# Side-chain substitutions at a nanobody interface with CopZ

## The starting pose

The starting design was a 116-residue nanobody modelled against the copper chaperone CopZ from an unclassified Sarcina.

Target: MYKVLLKIDGMSCSMCEAHMNDTIRSRYSVNKLKSSFKKGTTEFLVQEAPSEEDLRALIDPTGYRLISCSVEKEGNEEKPRASLFGFLKR

Starting design: EVQLVESGGGLVQAGGSLGLSCSASGLTASKWENGWYRQAPGKQREFVARISSNGITNYADTVKGRFTISRDNAKNTVYLQMNSLKPEDTAVYYCSSFGAGRGYYWGQGTLVTVSS

Computed backbone of the complex, before any changes:
Amino acid sequence: MYKVLLKIDGMSCSMCEAHMNDTIRSRYSVNKLKSSFKKGTTEFLVQEAPSEEDLRALIDPTGYRLISCSVEKEGNEEKPRASLFGFLKR
Amino acid sequence: EVQLVESGGGLVQAGGSLGLSCSASGLTASKWENGWYRQAPGKQREFVARISSNGITNYADTVKGRFTISRDNAKNTVYLQMNSLKPEDTAVYYCSSFGAGRGYYWGQGTLVTVSS
């Protein structure tokens, strides 16, 4: 999975957050989707890394502005040897 | 006061067509983003279509080529033309209107049932 962090200009209230979330879901199947107008960010998990071009095409018509896009591969931790009790929680 | 009122829902056989309308009052639809969403029993609400204030349209992959969103500015009304309907299109359809800094509004919904 990929963790995507978008920096967004133009979200000014909680209704903008809800709308941004709906906009993302309209194009991508995502997990842990959260938008914050106070931070000016939207973040989510997705199976395929989105291109910045696709994200701009999705967001620009809304009147918000995509400032930057950060995509990081969200791996599970490597099969860890953290403790004997790790296998009980896994 | 903003109101969105959907109409045109009903029972239709698979392969058929149905046109939905969303009459807006308290806002000028052409200055807002307008959308259609649907919610099937036991499922989360999902995106169907939207039209931006600039007239740019987007569709869910599941409806592309079958559904068309449009807007009649003189009537302040948003439409969803649904063709080649399938039983999986059965849902309550909601229209929405969004304007950044202005609001995010929803209609009451209209039921569409597609029988096989």

Numbering is sequential along each chain and follows no antibody scheme. All structures, and the effects of all substitutions, were computed rather than measured.

The nanobody lay along a target helix. In CDR3, F98 packed on target C16, H19 and Y64, while Y104 covered target M15, A18, H19 and D22. E33 in CDR1 hydrogen-bonded to target H19, and framework R45 formed a salt bridge with target D22. Framework F47 and CDR2 R50 met target S26, while CDR2 S52 and I56 rested on target P61 in another helix. Each step altered the best design so far, termed the incumbent.

## The CDR3 aromatics and the CDR2 flank

Step 1 made F98→Y, at the ring packed on target C16, H19 and Y64. It appeared unfavorable to predicted binding and was dropped. The variant had no reliable pose, possibly because the site could not accommodate the added hydroxyl.

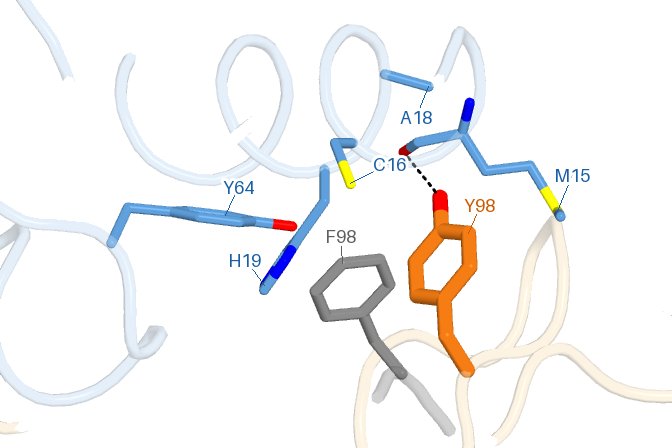
F98→Y near target C16, H19 and Y64, with the old side chain gray, the new one orange and target residues blue. In every panel, a dashed line is a polar contact in that particular model; the text counts only contacts that most of the models share.

Step 2 made N58→D, at a CDR2 position without stable target contact. This seemed to help modelled binding and was carried forward. The aspartate formed a salt bridge with target R27, so charge complementarity probably accounted for the gain.

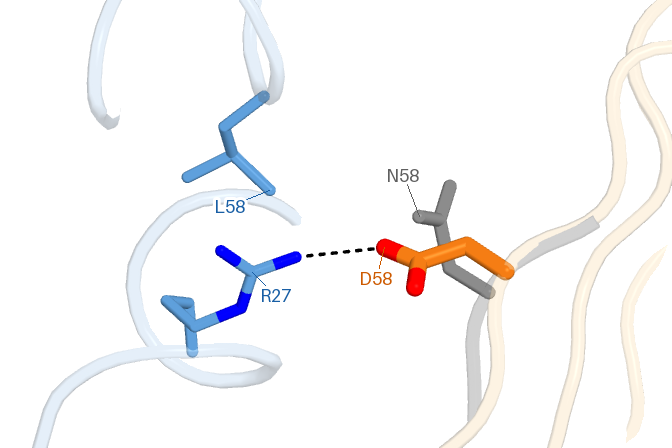
N58→D beside target R27 and L58.

Step 3 made Y104→L, replacing the residue that spanned target M15, A18, H19 and D22 and hydrogen-bonded to the last of these. Predicted affinity weakened greatly, and the incumbent stood. No dependable pose emerged. Leucine offers neither a broad flat face nor a hydroxyl, and either loss could have mattered.

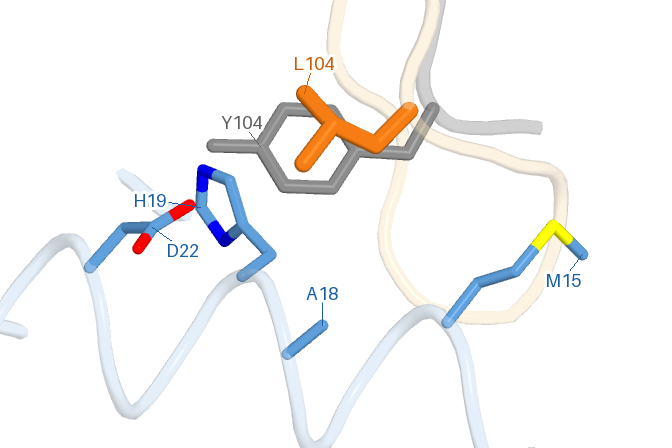
Y104→L laid onto the earlier pose, with target M15, A18, H19 and D22.

Step 4 repeated F98→Y in the D58 background, where the phenylalanine still touched target C16, H19 and Y64. Modelled binding suffered severely, and the substitution was dropped. The pose was again uncertain, suggesting that the new salt bridge could not offset the hydroxyl.

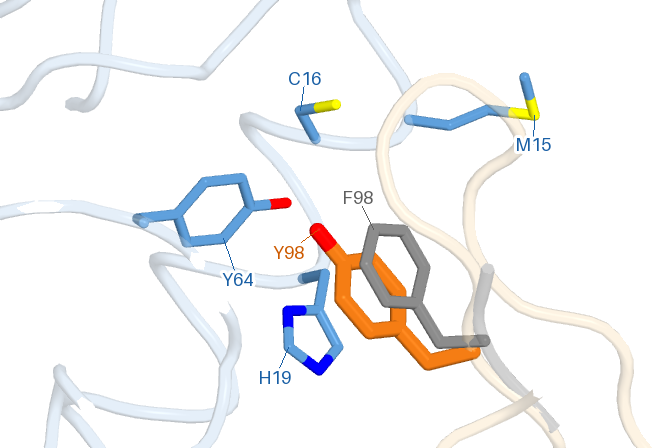
F98→Y laid onto the earlier pose, with target C16, H19 and Y64.

Step 5 made I56→M + Y104→F. The isoleucine had packed on target P61, and the tyrosine on the helix from target M15 to D22. Relative to the incumbent, the pair lowered predicted affinity sharply and was discarded. No reliable complex resulted. Losing the hydrogen bond to target D22 was a plausible cause, but could not be separated from the methionine's effect.

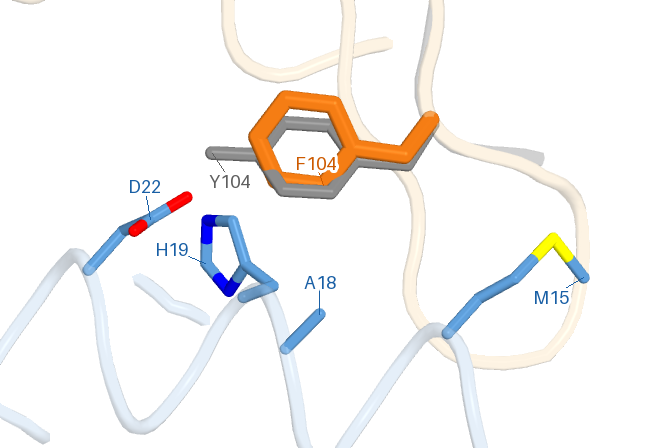
Y104→F laid onto the earlier pose, with target M15, A18, H19 and D22.

## The CDR3 loop and binder position 58

Step 6 made G101→I + R102→G + G103→A. The glycines had only grazed target S12 and M15, respectively, and the arginine had no steady partner. The set appeared highly unfavorable to predicted binding and was dropped. The model found no convincing pose. Glycine permits backbone angles that other residues resist, so the loop may have changed shape.

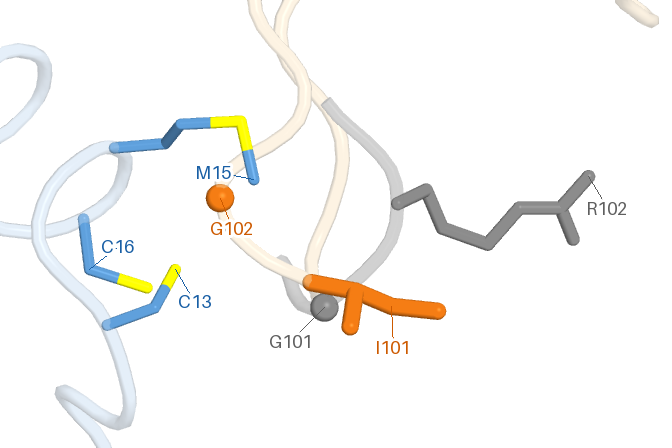
G101→I and R102→G laid onto the earlier pose, with target C13, M15 and C16.

Step 7 made A29→V + D58→F + A100→I. A29 in CDR1 had no regular contact, D58 paired with target R27, and A100 in CDR3 brushed target C16. Together they seemed to help modelled binding, and all three were retained. F58 gave up the salt bridge and packed on target L58 and P61, I100 reached target G63 and Y64, and V29 gained no partner. Added nonpolar burial probably contributed, although this step could not apportion the credit.

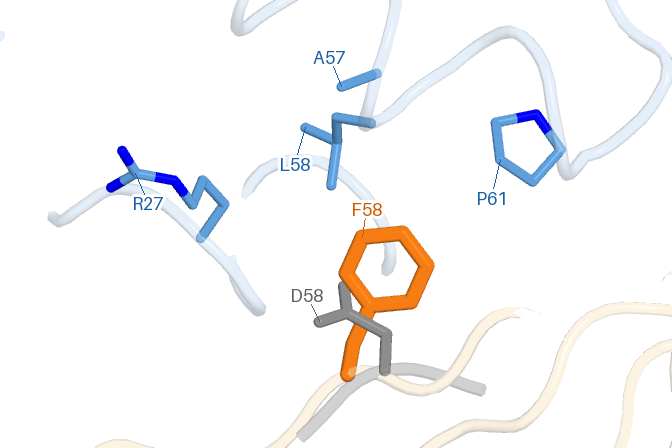
D58→F with target R27, A57, L58 and P61.

Step 8 made G103→E, at the glycine skimming target M15. Predicted affinity weakened greatly, and glycine was kept. The glutamate found no stable partner, the pose shifted, and I100 lost its packing on target G63 and Y64. A side chain here apparently disturbed the seating of the loop.

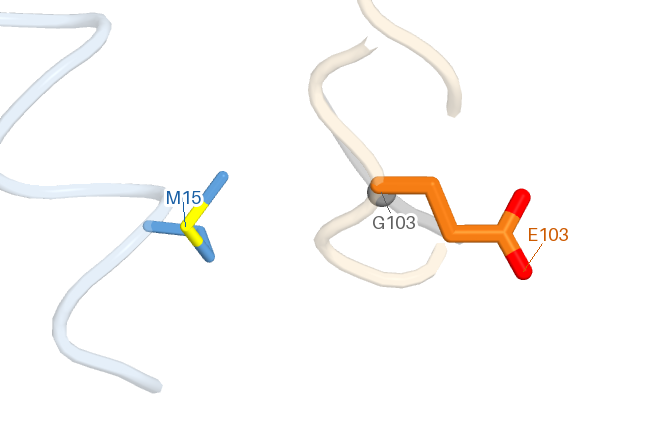
G103→E beside target M15.

Step 9 made G103→L, putting a nonpolar residue at the same light contact with target M15. Modelled binding suffered severely, and the incumbent remained. The variant lacked a trustworthy pose. Charge alone was therefore unlikely to explain the glutamate result, and bulk or backbone geometry fitted both.

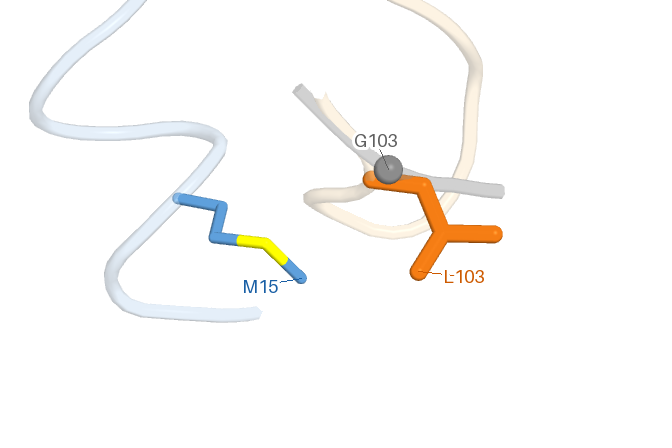
G103→L laid onto the earlier pose, with target M15.

Step 10 made F98→N, exchanging the ring on target C16, H19 and Y64 for a small amide. Predicted affinity fell far below the incumbent's, and the variant was discarded. Its placement was uncertain, presumably because a short polar group could not replace the ring's packing.

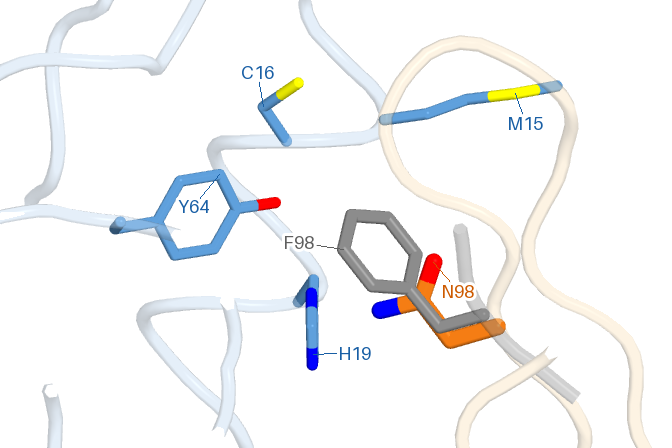
F98→N with target C16, H19 and Y64.

Step 11 made F98→S + Y104→N, replacing both rings at target H19 and their contacts from target M15 to D22 and at Y64. The pair appeared highly unfavorable to predicted binding and was dropped. No dependable pose remained, consistent with the losses seen when either position was altered alone.

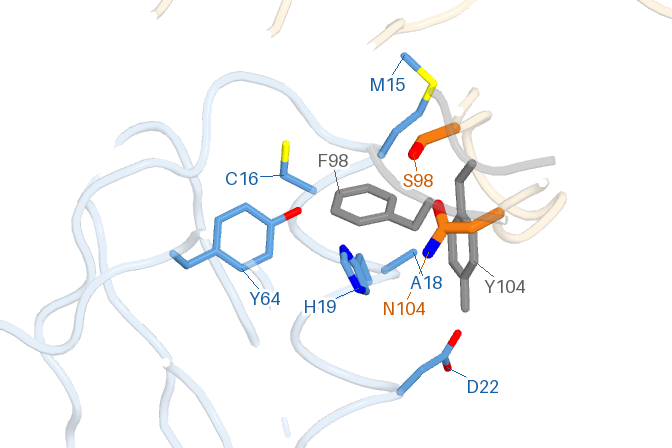
F98→S and Y104→N with target M15, C16, H19, D22 and Y64.

Step 12 made F58→N, restoring the starting residue where phenylalanine had packed on target L58 and P61. This seemed to hurt modelled binding badly, so F58 stayed. The revertant could not be placed reliably. Asparagine offers neither nonpolar packing nor a charge for target R27, and the comparison isolated F58 as important in this background.

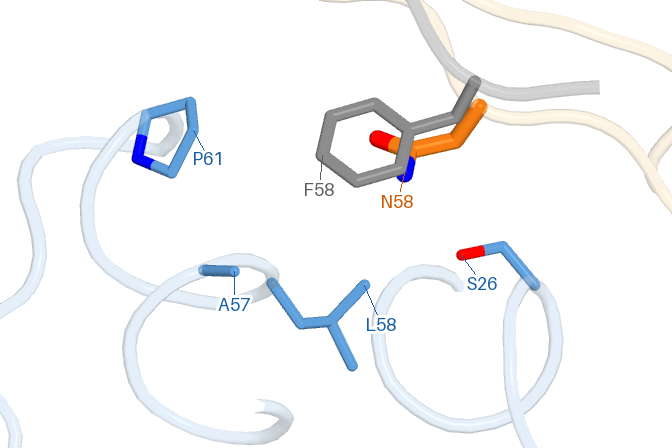
F58→N with target A57, L58 and P61.

## The CDR2 face and the neighboring loops

Step 13 made R50→S, at the CDR2 residue hydrogen-bonded to target S26. Predicted affinity weakened greatly, and arginine was retained. Serine made no lasting contact. Although able to hydrogen-bond, it was probably too short to reach the target.

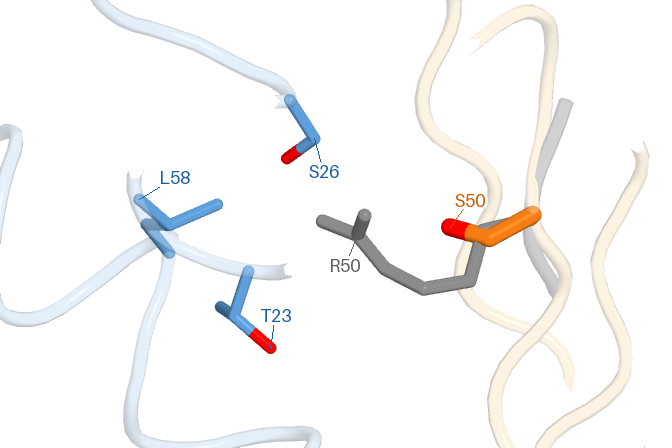
R50→S with target T23, S26 and L58.

Step 14 made W32→R + N54→S, in CDR1 and CDR2, where neither residue steadily touched the target. Modelled binding improved, and both were carried forward. Neither new residue gained a stable partner, so the contacts did not explain the improvement or show which substitution produced it.

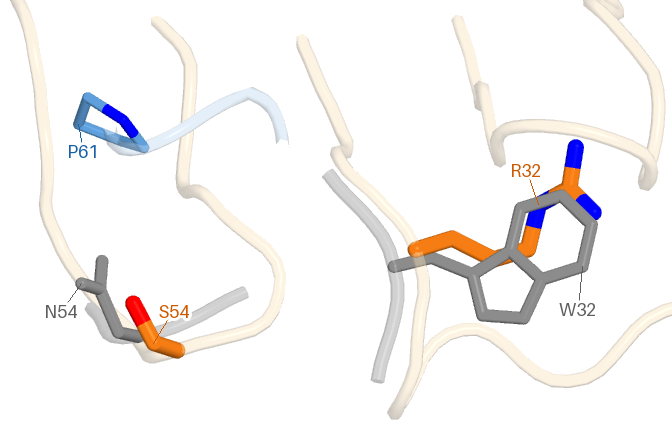
W32→R and N54→S, with target P61.

Step 15 made F98→I, placing a branched aliphatic residue at the contact with target C16, H19 and Y64. Against the incumbent, it lowered predicted affinity sharply and was dropped. Isoleucine kept only the contact with target H19. Hydrophobicity alone seemed insufficient without the ring's reach and flat shape.

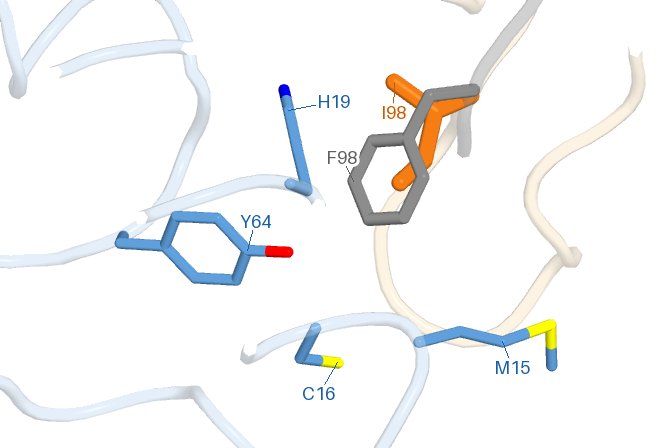
F98→I with target C16, H19 and Y64.

Step 16 made G103→A by itself, adding one methyl group at the glancing contact with target M15. It appeared highly unfavorable to predicted binding, and glycine stayed. No reliable pose was obtained. As with glutamate and leucine, the position seemed to lack room for a side chain or to need glycine's backbone freedom. This substitution might also have sufficed to cause the loss in step 6.

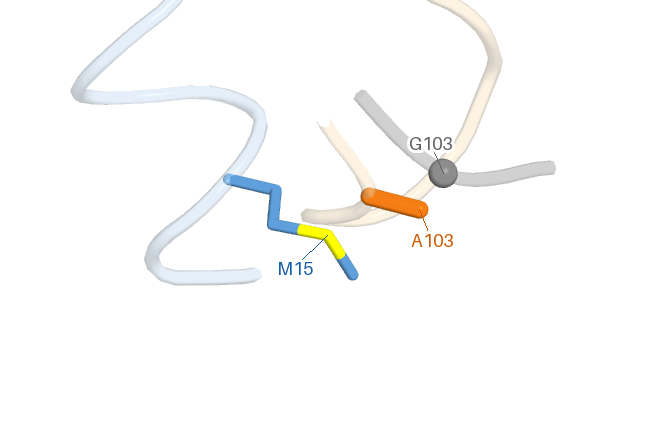
G103→A laid onto the earlier pose, with target M15.

Step 17 made S52→Y, at a CDR2 serine that by then only brushed target P61. This seemed to help modelled binding and entered the incumbent. The tyrosine packed on target P61 and T62, and F58 regained a contact with target L58 that had lapsed. Aromatic rings pack well against proline, and this one probably filled space that serine had left open.

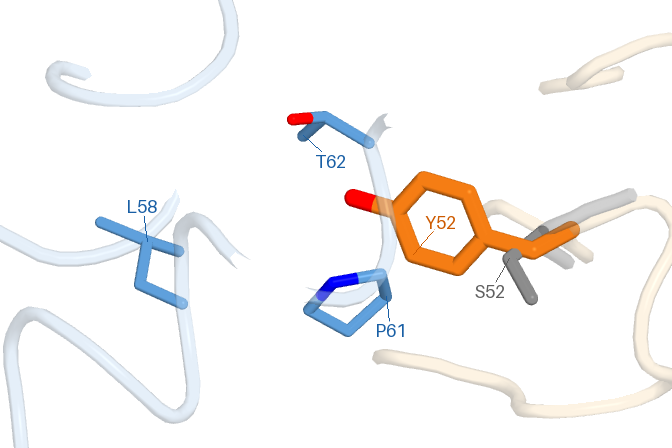
S52→Y with target L58, P61 and T62.

Step 18 made F58→M, at the ring lying on target L58 and P61. Predicted affinity was left about as it was, and the incumbent kept phenylalanine. Methionine packed on the same two residues, suggesting that this patch accepted nonpolar bulk whether or not it was aromatic.

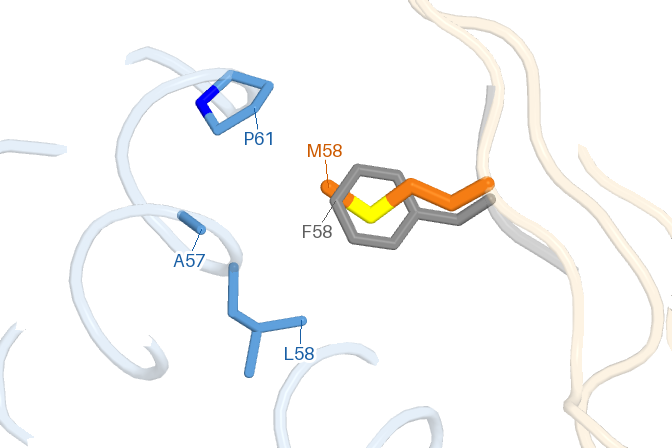
F58→M with target A57, L58 and P61.

Step 19 made R50→L + Y52→V + F98→D. The original residues had engaged, respectively, target S26, target P61 and T62, and target C16, H19 and Y64. Modelled binding suffered severely, and the set was discarded. No credible pose emerged. A lost hydrogen bond, reduced packing and a charge at a ring's site could each have contributed.

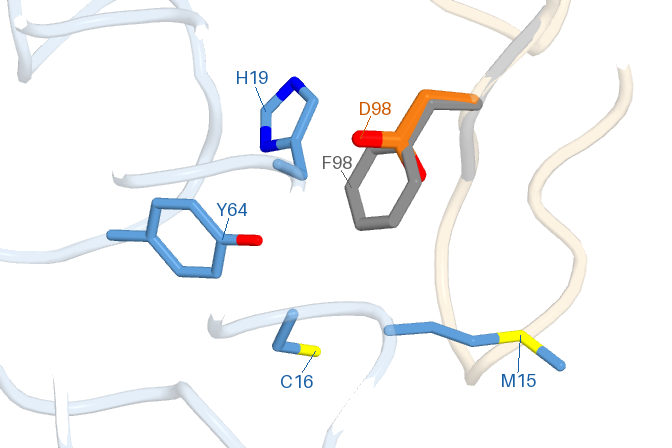
F98→D laid onto the earlier pose, with target C16, H19 and Y64.

## The assembled interface

The best design was the incumbent from step 17, carrying A29→V + W32→R + S52→Y + N54→S + N58→F + A100→I. Its modelled interface was confident, and its predicted binding was far better than the starting design's.

Final design: EVQLVESGGGLVQAGGSLGLSCSASGLTVSKRENGWYRQAPGKQREFVARIYSSGITFYADTVKGRFTISRDNAKNTVYLQMNSLKPEDTAVYYCSSFGIGRGYYWGQGTLVTVSS

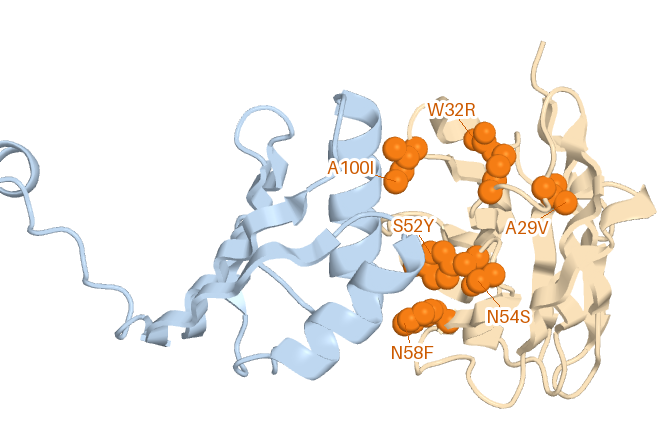
The final complex, with the target pale blue, the binder pale orange and side chains that differ from the start as orange spheres.

The predictions favored two aromatics on the target helix around H19: phenylalanine at binder position 98, which also reached target Y64, and tyrosine at 104, hydrogen-bonded to target D22. They favored a long hydrogen-bond donor at binder position 50, with arginine reaching target S26. Binder E33 on target H19 and F47 on target S26 persisted but were never varied.

Around target L58 to Y64, the predictions favored larger packing residues: tyrosine at binder position 52 and phenylalanine or methionine at 58. Isoleucine at 100 fitted this pattern, although it was never tested alone.

They disfavored every replacement tried for binder F98, even tyrosine, as well as leucine at 104, serine at 50 and asparagine at 58. They also disfavored each side chain tried at 103, where glycine was preferred despite making almost no contact with the target.